# Antibody variants against Gp40

The target is Gp40 from Enquatrovirus.

Target sequence: MTKQIEEKKHHWLVAAQLTFVIPDNKDGQEGAVIVQNTMLLTEEKQVTFRDLGRAQSALFQNLNDRFGQVVDVRDIVFLNVSYLGHMSQPDFQQNLVTKDTAAKKAKLKAVE

Starting Fv, numbered sequentially along each chain: VH: EVQLVQSGAEVKKPGASVKVSCKASGYTFTSYTIHWVRQAPGQGLEWIGGISPKYDSAFYRRKFQGRVTMTADTSTSTVYMELSSLRSEDTAVYYCARNEISVNSLDYWGQGTLVTVSS VL: DVQVTQSPSSLSASVGDRVTITCRSSESLFKNFIIGFLSWYLHKPGKAPQLLIYEIDRRASGVPDRFSGSGSGTDFTLTISSLQPEDFATYYCQQSSVRSSTFGQGTKVEIK

Predicted structure:
């Protein structure tokens, strides 16, 4: 566990529709549309224009990852910005532990 | 520490091509894009384009479309910019710069490469 | 293409003066639902440019607090609260998006 992720941040789920073109598409595709999510972290319980810019950058990077190249985004429409809470990264992630994971830990202790 | 080290000065004739290199160190090469900016004598800064080393995928200002090619070599952490059909107005200092993708700002710059185009 | 115009093109000032440089963009940072970014750079002859301000008003690492940025929409300002000898240089604003960027023409700050 690194000390860098102990700080509490406001967590927001951002959904947006992106309209884009693949620059190297020889078939002449006019455009495509996709809906994507990203997580946005803020210092205060508010989302500013600057914060939407960071979310936009993350969404574009996710789209580039999907297509393995820098795609030409022509339009973005933010569909929803949902507040999830004020928490640290470990606290945000703690719901990854399931009853099955806890049972496995108890079983390993008993064998020893 | 982040460093961008460019290849040395070039002298070219009109109609030739030039290829400038930019070797990156001190950071994860594939996590940032590299942009190219030039300054002609007595002029301001002019953006040429950029490249994502992660995908070896480039994008160019329309003015340079068709004359510029950018490539990346992840094995050497080096990007290249090749400018063809050179003219005297292409005489400039060419800079590579690292782009912080989340905020689209050029946070670290190479030392510059002087390209002189003369008969 | 986005046009970016700085004002003034040059100015003369003394050490200790308050200096204000403006940057006007032909297009808002938010156009066609694609959010743009604005940065300021310092450039001295024979040296590489140096990032001063990103995201309109955030100082880059190691930049003194006498430098500040402000503005919104199409109009932005760089302020140097008390000019120092090392601040005589040319200053550039830059409006950028994921796939494009435009620099202003520059403002030369000279010693009076």
């Amino acid at each position: 566990m690194t000390k860098q992720i102990e700080e509490k941040k406001h967590h927001w789920l951002v959904a947006a529709q992106l309209t884009f073109v693949i620059p190297d598409n020889k078939d002449g595709q006019e455009g495509a549309v996709i809906v994507q999510n990203t997580m946005l972290l803020t210092e205060e319980k508010q989302v500013t224009f600057r914060d939407l810019g960071r979310a936009q950058s993350a969404l574009f990077q996710n789209l580039n990852d999907r297509f393995g190249q820098v795609v030409d985004v022509r339009d973005i429409v933010f569909l929803n910005v949902s507040y999830l809470g004020h928490m640290s990264q470990p606290d945000f992630q703690q719901n990854l532990v399931t009853k099955d994971t806890a049972a496995k830990k108890a079983k390993l202790k008993a064998v020893e | 520490e982040v460093q961008l080290v460019q290849s040395g000065a070039e002298v070219k004739k009109p109609g030739a091509s030039v290829k400038v290199s930019c070797k990156a160190s001190g950071y994860t090469f594939t996590s940032y894009t590299i942009h190219w900016v030039r300054q002609a004598p007595g002029q301001g800064l002019e953006w040429i384009g950029g490249i994502s080393p992660k995908y070896d995928s480039a994008f160019y200002r329309r003015k340079f479309q068709g004359r510029v090619t950018m490539t990346a070599d992840t094995s050497t952490s080096t990007v290249y910019m090749e400018l063809s059909s050179l003219r005297s107005e292409d005489t400039a200092v060419y800079y590579c710069a690292r782009n912080e993708i989340s905020v689209n700002s050029l946070d670290y710059w190479g030392q510059g490469t002087l390209v002189t185009v003369s008969s | 293409d986005v046009q970016v115009t700085q004002s003034p093109s040059s100015l003369s000032a003394s050490v200790g003066d308050r200096v204000t440089i403006t940057c006007r963009s032909s297009e808002s940072l938010f156009k066609n639902f694609i959010i743009g970014f604005l940065s300021w750079y310092l450039h001295k002859p024979g040296k590489a440019p140096q990032l001063l301000i990103y995201e309109i008003d955030r100082r880059a690492s190691g930049v003194p607090d006498r430098f500040s940025g402000s503005g919104s929409g199409t109009d932005f300002t760089l302020t140097i609260s008390s000019l120092q000898p090392e601040d005589f240089a040319t200053y550039y604003c830059q409006q950028s998006s994921v796939r494009s960027s435009t620099f202003g023409q520059g403002t030369k700050v000279e010693i009076k």

All structures and changes in binding described here are predictions, not measurements.

## 1. VH S57T

Problem: VH S57, in CDR-H2, lies against target Q69 and V70 and hydrogen-bonds to the V70 backbone. Is predicted binding worse or better with S57T?

Solution: Worse, so the starting Fv remains the working design. The threonine cannot be placed reliably, which leaves the cause uncertain. Its extra methyl group may not fit so near the target backbone.

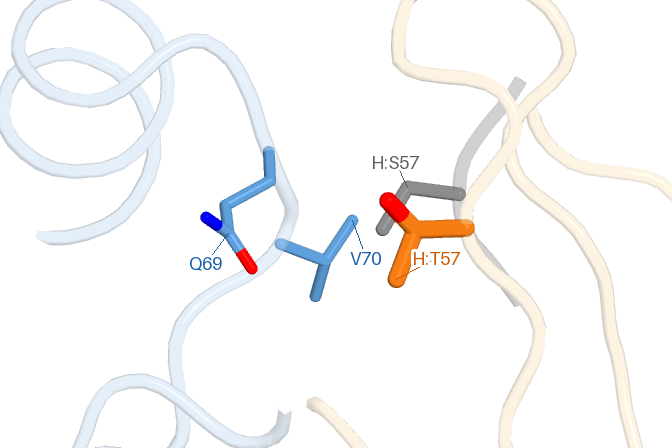
VH S57T beside target Q69 and V70, with the old side chain gray, the new one orange and target residues blue. Here and below, any dashes link polar atoms that lie close in one sampled model; the text goes by what most predictions agree on, which may be fewer bonds.

## 2. VH T33F

Problem: VH T33, in CDR-H1, makes no lasting contact with the target. Does T33F leave predicted binding intact?

Solution: Yes, and improves it. The phenylalanine reaches target V70, probably adding enough hydrophobic contact to outweigh the loss of a hydrogen bond between VH Y55 and the backbone of target D65. The replacement joins the working design.

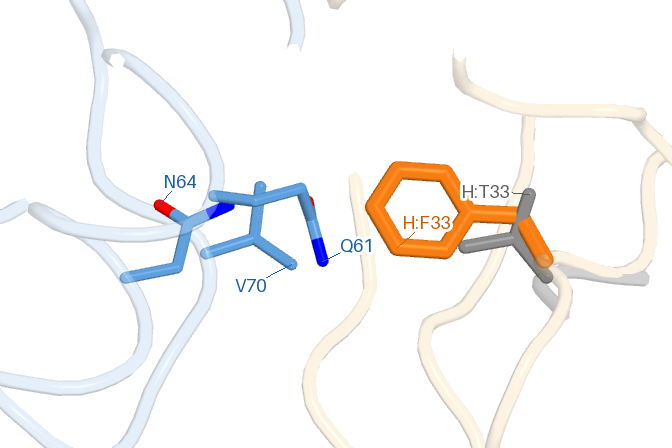
VH T33F with target Q61, N64 and V70.

## 3. VL I34V

Problem: VL I34, in CDR-L1, rests against target D75. Is the I34V mutant a stronger or weaker binder than the working design?

Solution: Neither; it is predicted to be about on par. Valine still touches D75, suggesting that isoleucine's extra carbon contributes little. I34 stays.

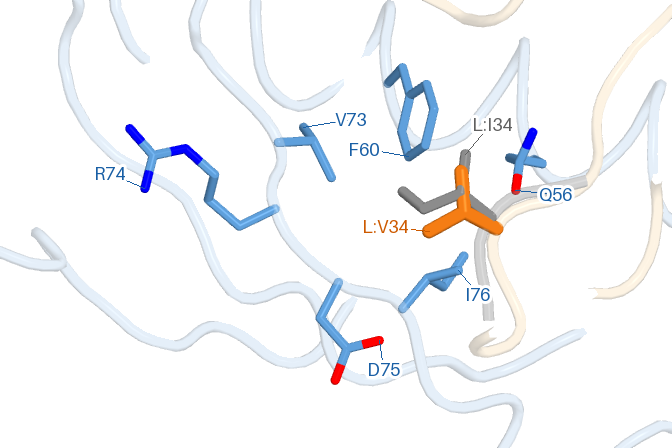
VL I34V with target Q56, F60, D75 and I76.

## 4. VH F33V

Problem: The newly installed VH F33 contacts target V70. Is modelled binding worse or better with F33V?

Solution: Worse. Valine, like the original threonine, seems too short to hold contact with the target. Elsewhere, VH Y55 regains its bond to the target D65 backbone, VL E55 switches its salt bridge from target R54 to R50, and VL R58 is no longer near the like-charged R54. These shifts apparently do not compensate, and phenylalanine is kept.

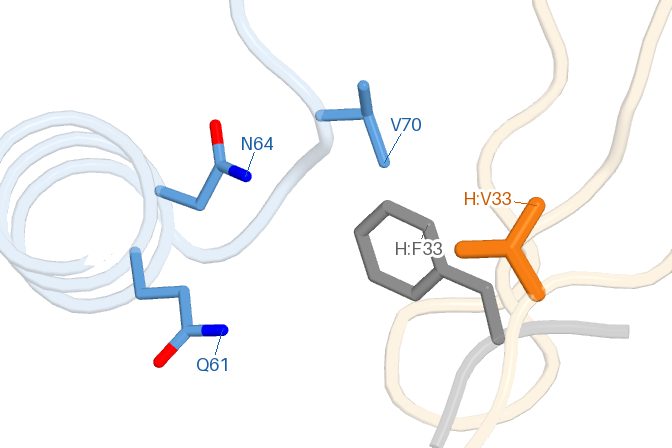
VH F33V with target Q61, N64 and V70.

## 5. VL L29M

Problem: VL L29, in CDR-L1, leans on target F49. Does L29M leave computed binding intact?

Solution: Yes, essentially untouched. Methionine meets the same aromatic ring, so either nonpolar side chain appears to serve. The working design keeps leucine.

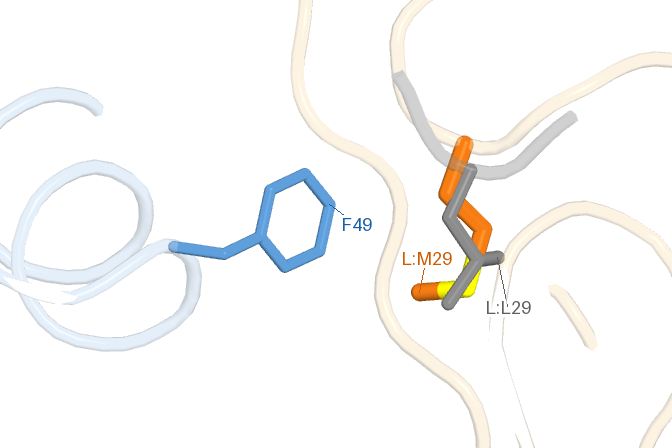
VL L29M with target F49.

## 6. VL D57E

Problem: VL D57, in CDR-L2, forms a salt bridge with target R50. Is the D57E mutant a stronger or weaker binder than the working design?

Solution: Neither; the prediction is about level. The longer glutamate preserves the bridge and also lies against R50. The shared negative charge probably matters more than the added reach, and D57 stays.

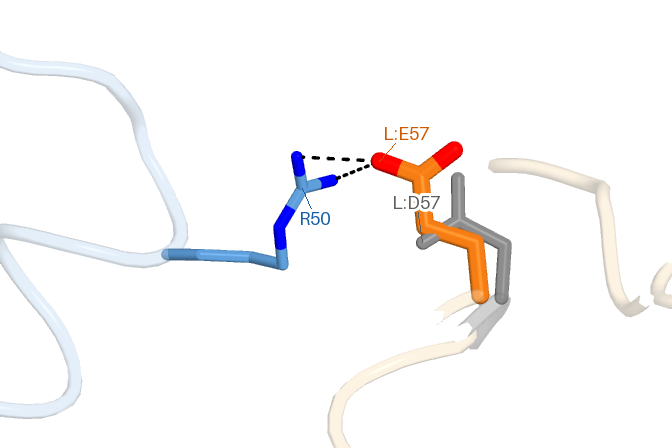
VL D57E with target R50.

## 7. VH Y55N

Problem: VH Y55, in CDR-H2, covers target N64, D65, G68 and Q69 and hydrogen-bonds to D65. Is predicted binding worse or better with Y55N?

Solution: Neither; it is about unchanged. Asparagine touches only G68 and Q69. Meanwhile, VH V103 gains contact with target R54 and VL R99 hydrogen-bonds to the target V70 backbone, which may offset the loss. The replacement is not carried forward.

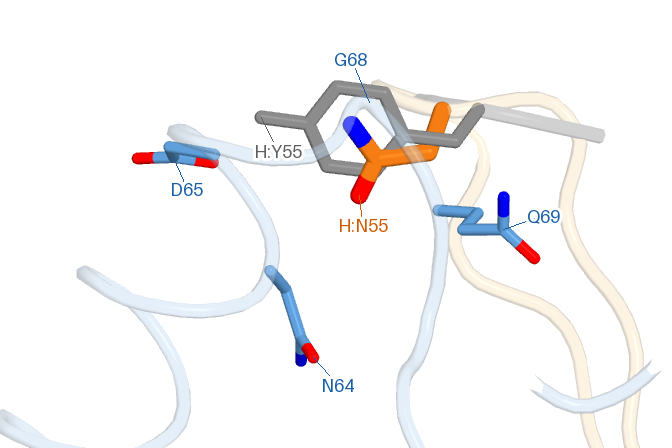
VH Y55N with target N64, D65, G68 and Q69.

## 8. VL F33N

Problem: VL F33, in CDR-L1, sits against D75 and I76 on a target strand. Does F33N leave modelled binding intact?

Solution: Yes, and improves it. Asparagine keeps the I76 contact and forms a hydrogen bond to D75. An amide donor likely suits that carboxylate better than a nonpolar ring does. The working design becomes VH T33F + VL F33N.

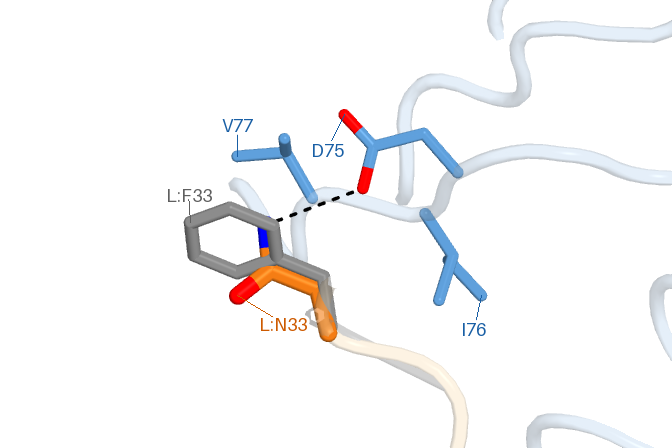
VL F33N with target D75, I76 and V77.

## 9. VH Y55R

Problem: VH Y55 now touches target D65, G68 and Q69, still hydrogen-bonding to D65. Is the Y55R mutant a stronger or weaker binder than the working design?

Solution: Far weaker, by prediction. Arginine touches D65 and G68 but loses the hydrogen bond and the Q69 contact, and forms no salt bridge. Asparagine gives up that bond without a net penalty, so its loss alone does not explain the drop. A long, charged side chain may be hard to accommodate here. The mutant is set aside.

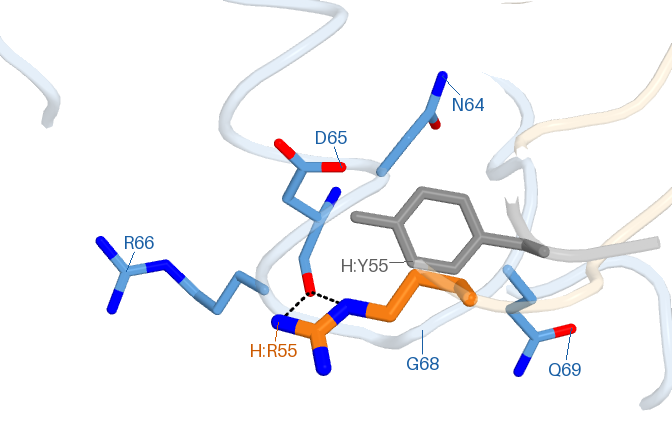
VH Y55R with target N64, D65, R66, G68 and Q69.

## 10. VH Y55H

Problem: The same tyrosine, bonded to target D65 and resting on G68 and Q69, is replaced by histidine. Is computed binding worse or better with VH Y55H?

Solution: Better. Histidine retains those interactions and also touches target N64, although VH I101 loses contact with target Q61. A compact polar ring may fit where this helix gives way to a loop, covering more than asparagine with less bulk than tyrosine or arginine. Y55H joins the working design.

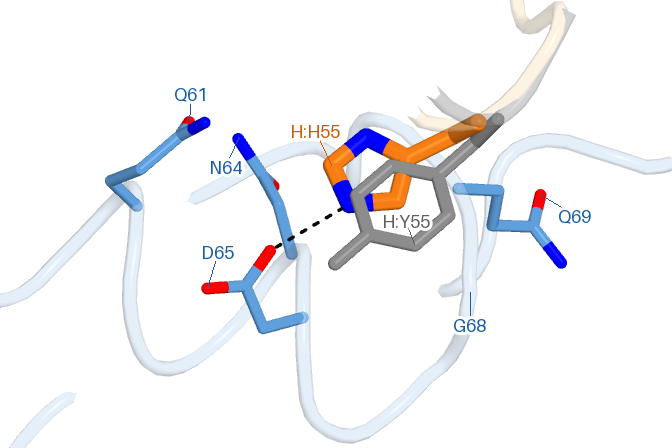
VH Y55H with target Q61, N64, D65, G68 and Q69.

## 11. VH S57W

Problem: VH S57 still touches target Q69 and V70 and bonds to the V70 backbone. Does S57W leave predicted binding intact?

Solution: No, it impairs it severely. Tryptophan contacts target P23, Q69 and V70, but the backbone hydrogen bond disappears and VH F33 loses its hold on V70. Together with S57T, this suggests a tight site suited to a small hydroxyl side chain. Serine stays.

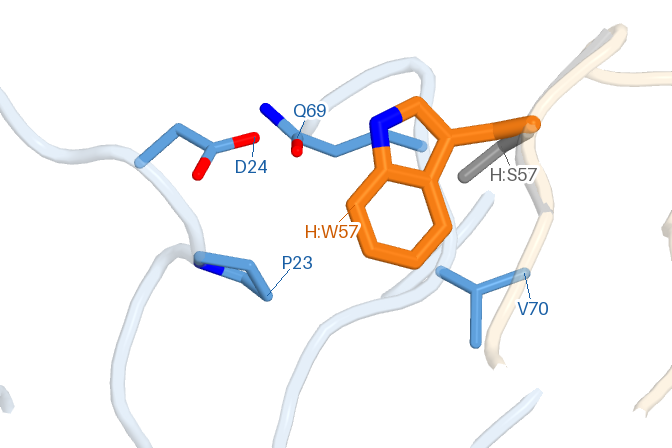
VH S57W with target P23, D24, Q69 and V70.

## 12. VL I35H

Problem: VL I35, in CDR-L1, nestles against target F49, L52 and G53, while its backbone hydrogen-bonds to target Q56. Is the I35H mutant a stronger or weaker binder than the working design?

Solution: Neither; it is expected to bind about equally. Histidine keeps all these interactions and also rests against Q56. That added contact may be balanced by the cost of placing a polar ring on a nonpolar patch. I35 is retained.

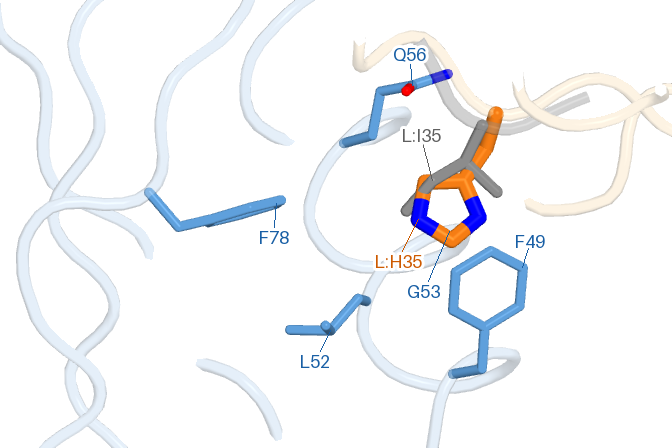
VL I35H with target F49, L52, G53, Q56 and F78.

## 13. VL R99W

Problem: VL R99, in CDR-L3, contacts target P23, V70 and D72 and hydrogen-bonds to the V70 backbone. Is modelled binding worse or better with R99W?

Solution: Neither; it hardly changes. Tryptophan lies against target F60 and V70 without the hydrogen bond, and VH F33 trades target V70 for Q61. New hydrophobic contact plausibly makes up for what is lost. Arginine stays.

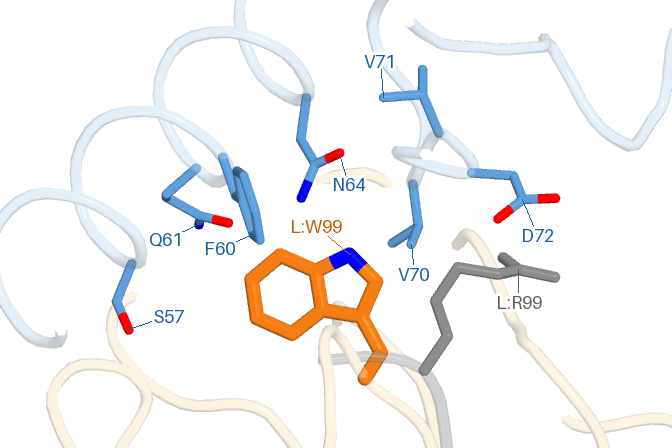
VL R99W with target F60, Q61, V70 and D72.

## 14. VH S102T

Problem: VH S102, in CDR-H3, hydrogen-bonds through its backbone to target S57. Does S102T leave predicted binding intact?

Solution: Yes, essentially untouched. Threonine keeps the bond, as might be expected of a main-chain interaction, and adds a contact with target R54 that seems to matter little. The working design keeps serine.

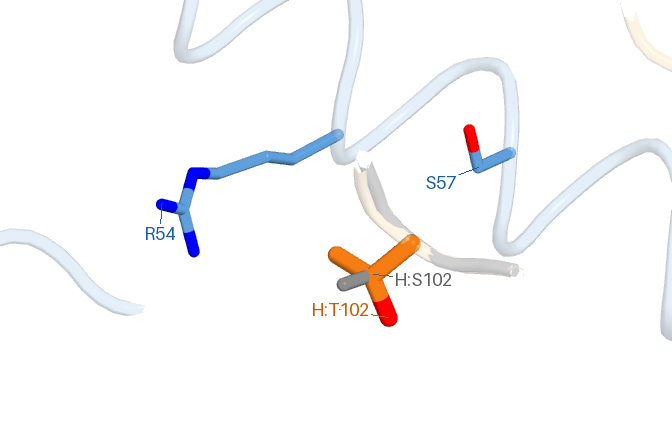
VH S102T with target R54 and S57.

## What Gp40 wants from a binder

The best design of the series is VH T33F + VH Y55H + VL F33N. Its predicted binding is far better than that of the starting Fv, and its interface is modelled with moderate confidence.

Final sequence: VH: EVQLVQSGAEVKKPGASVKVSCKASGYTFTSYFIHWVRQAPGQGLEWIGGISPKHDSAFYRRKFQGRVTMTADTSTSTVYMELSSLRSEDTAVYYCARNEISVNSLDYWGQGTLVTVSS VL: DVQVTQSPSSLSASVGDRVTITCRSSESLFKNNIIGFLSWYLHKPGKAPQLLIYEIDRRASGVPDRFSGSGSGTDFTLTISSLQPEDFATYYCQQSSVRSSTFGQGTKVEIK

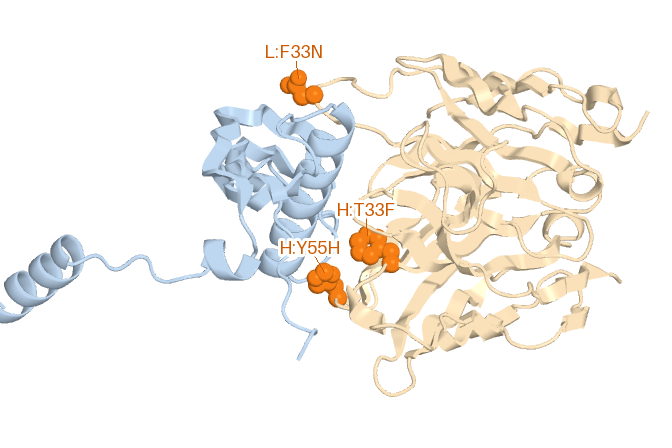
The final complex, with the target pale blue, the binder pale orange and side chains that differ from the start as orange spheres.

Around target N64 to V70, the predictions favor phenylalanine at VH 33 to reach V70, histidine at VH 55 to bond with D65 and cover the adjoining loop, and a small serine at VH 57 to bond with the V70 backbone. Beside target D75, they favor a hydrogen-bonding asparagine over phenylalanine at VL 33.

Other contacts look more tolerant. Both nonpolar residues tried serve at VL 29, against target F49, and likewise at VL 34, against target D75. Either acid at VL 57 pairs with target R50. VL 35 accepts histidine, VL 99 tryptophan and VH 102 threonine, without a clear predicted gain.

The predictions argue against short, branched side chains at VH 33, arginine at VH 55, and added branching or bulk at VH 57.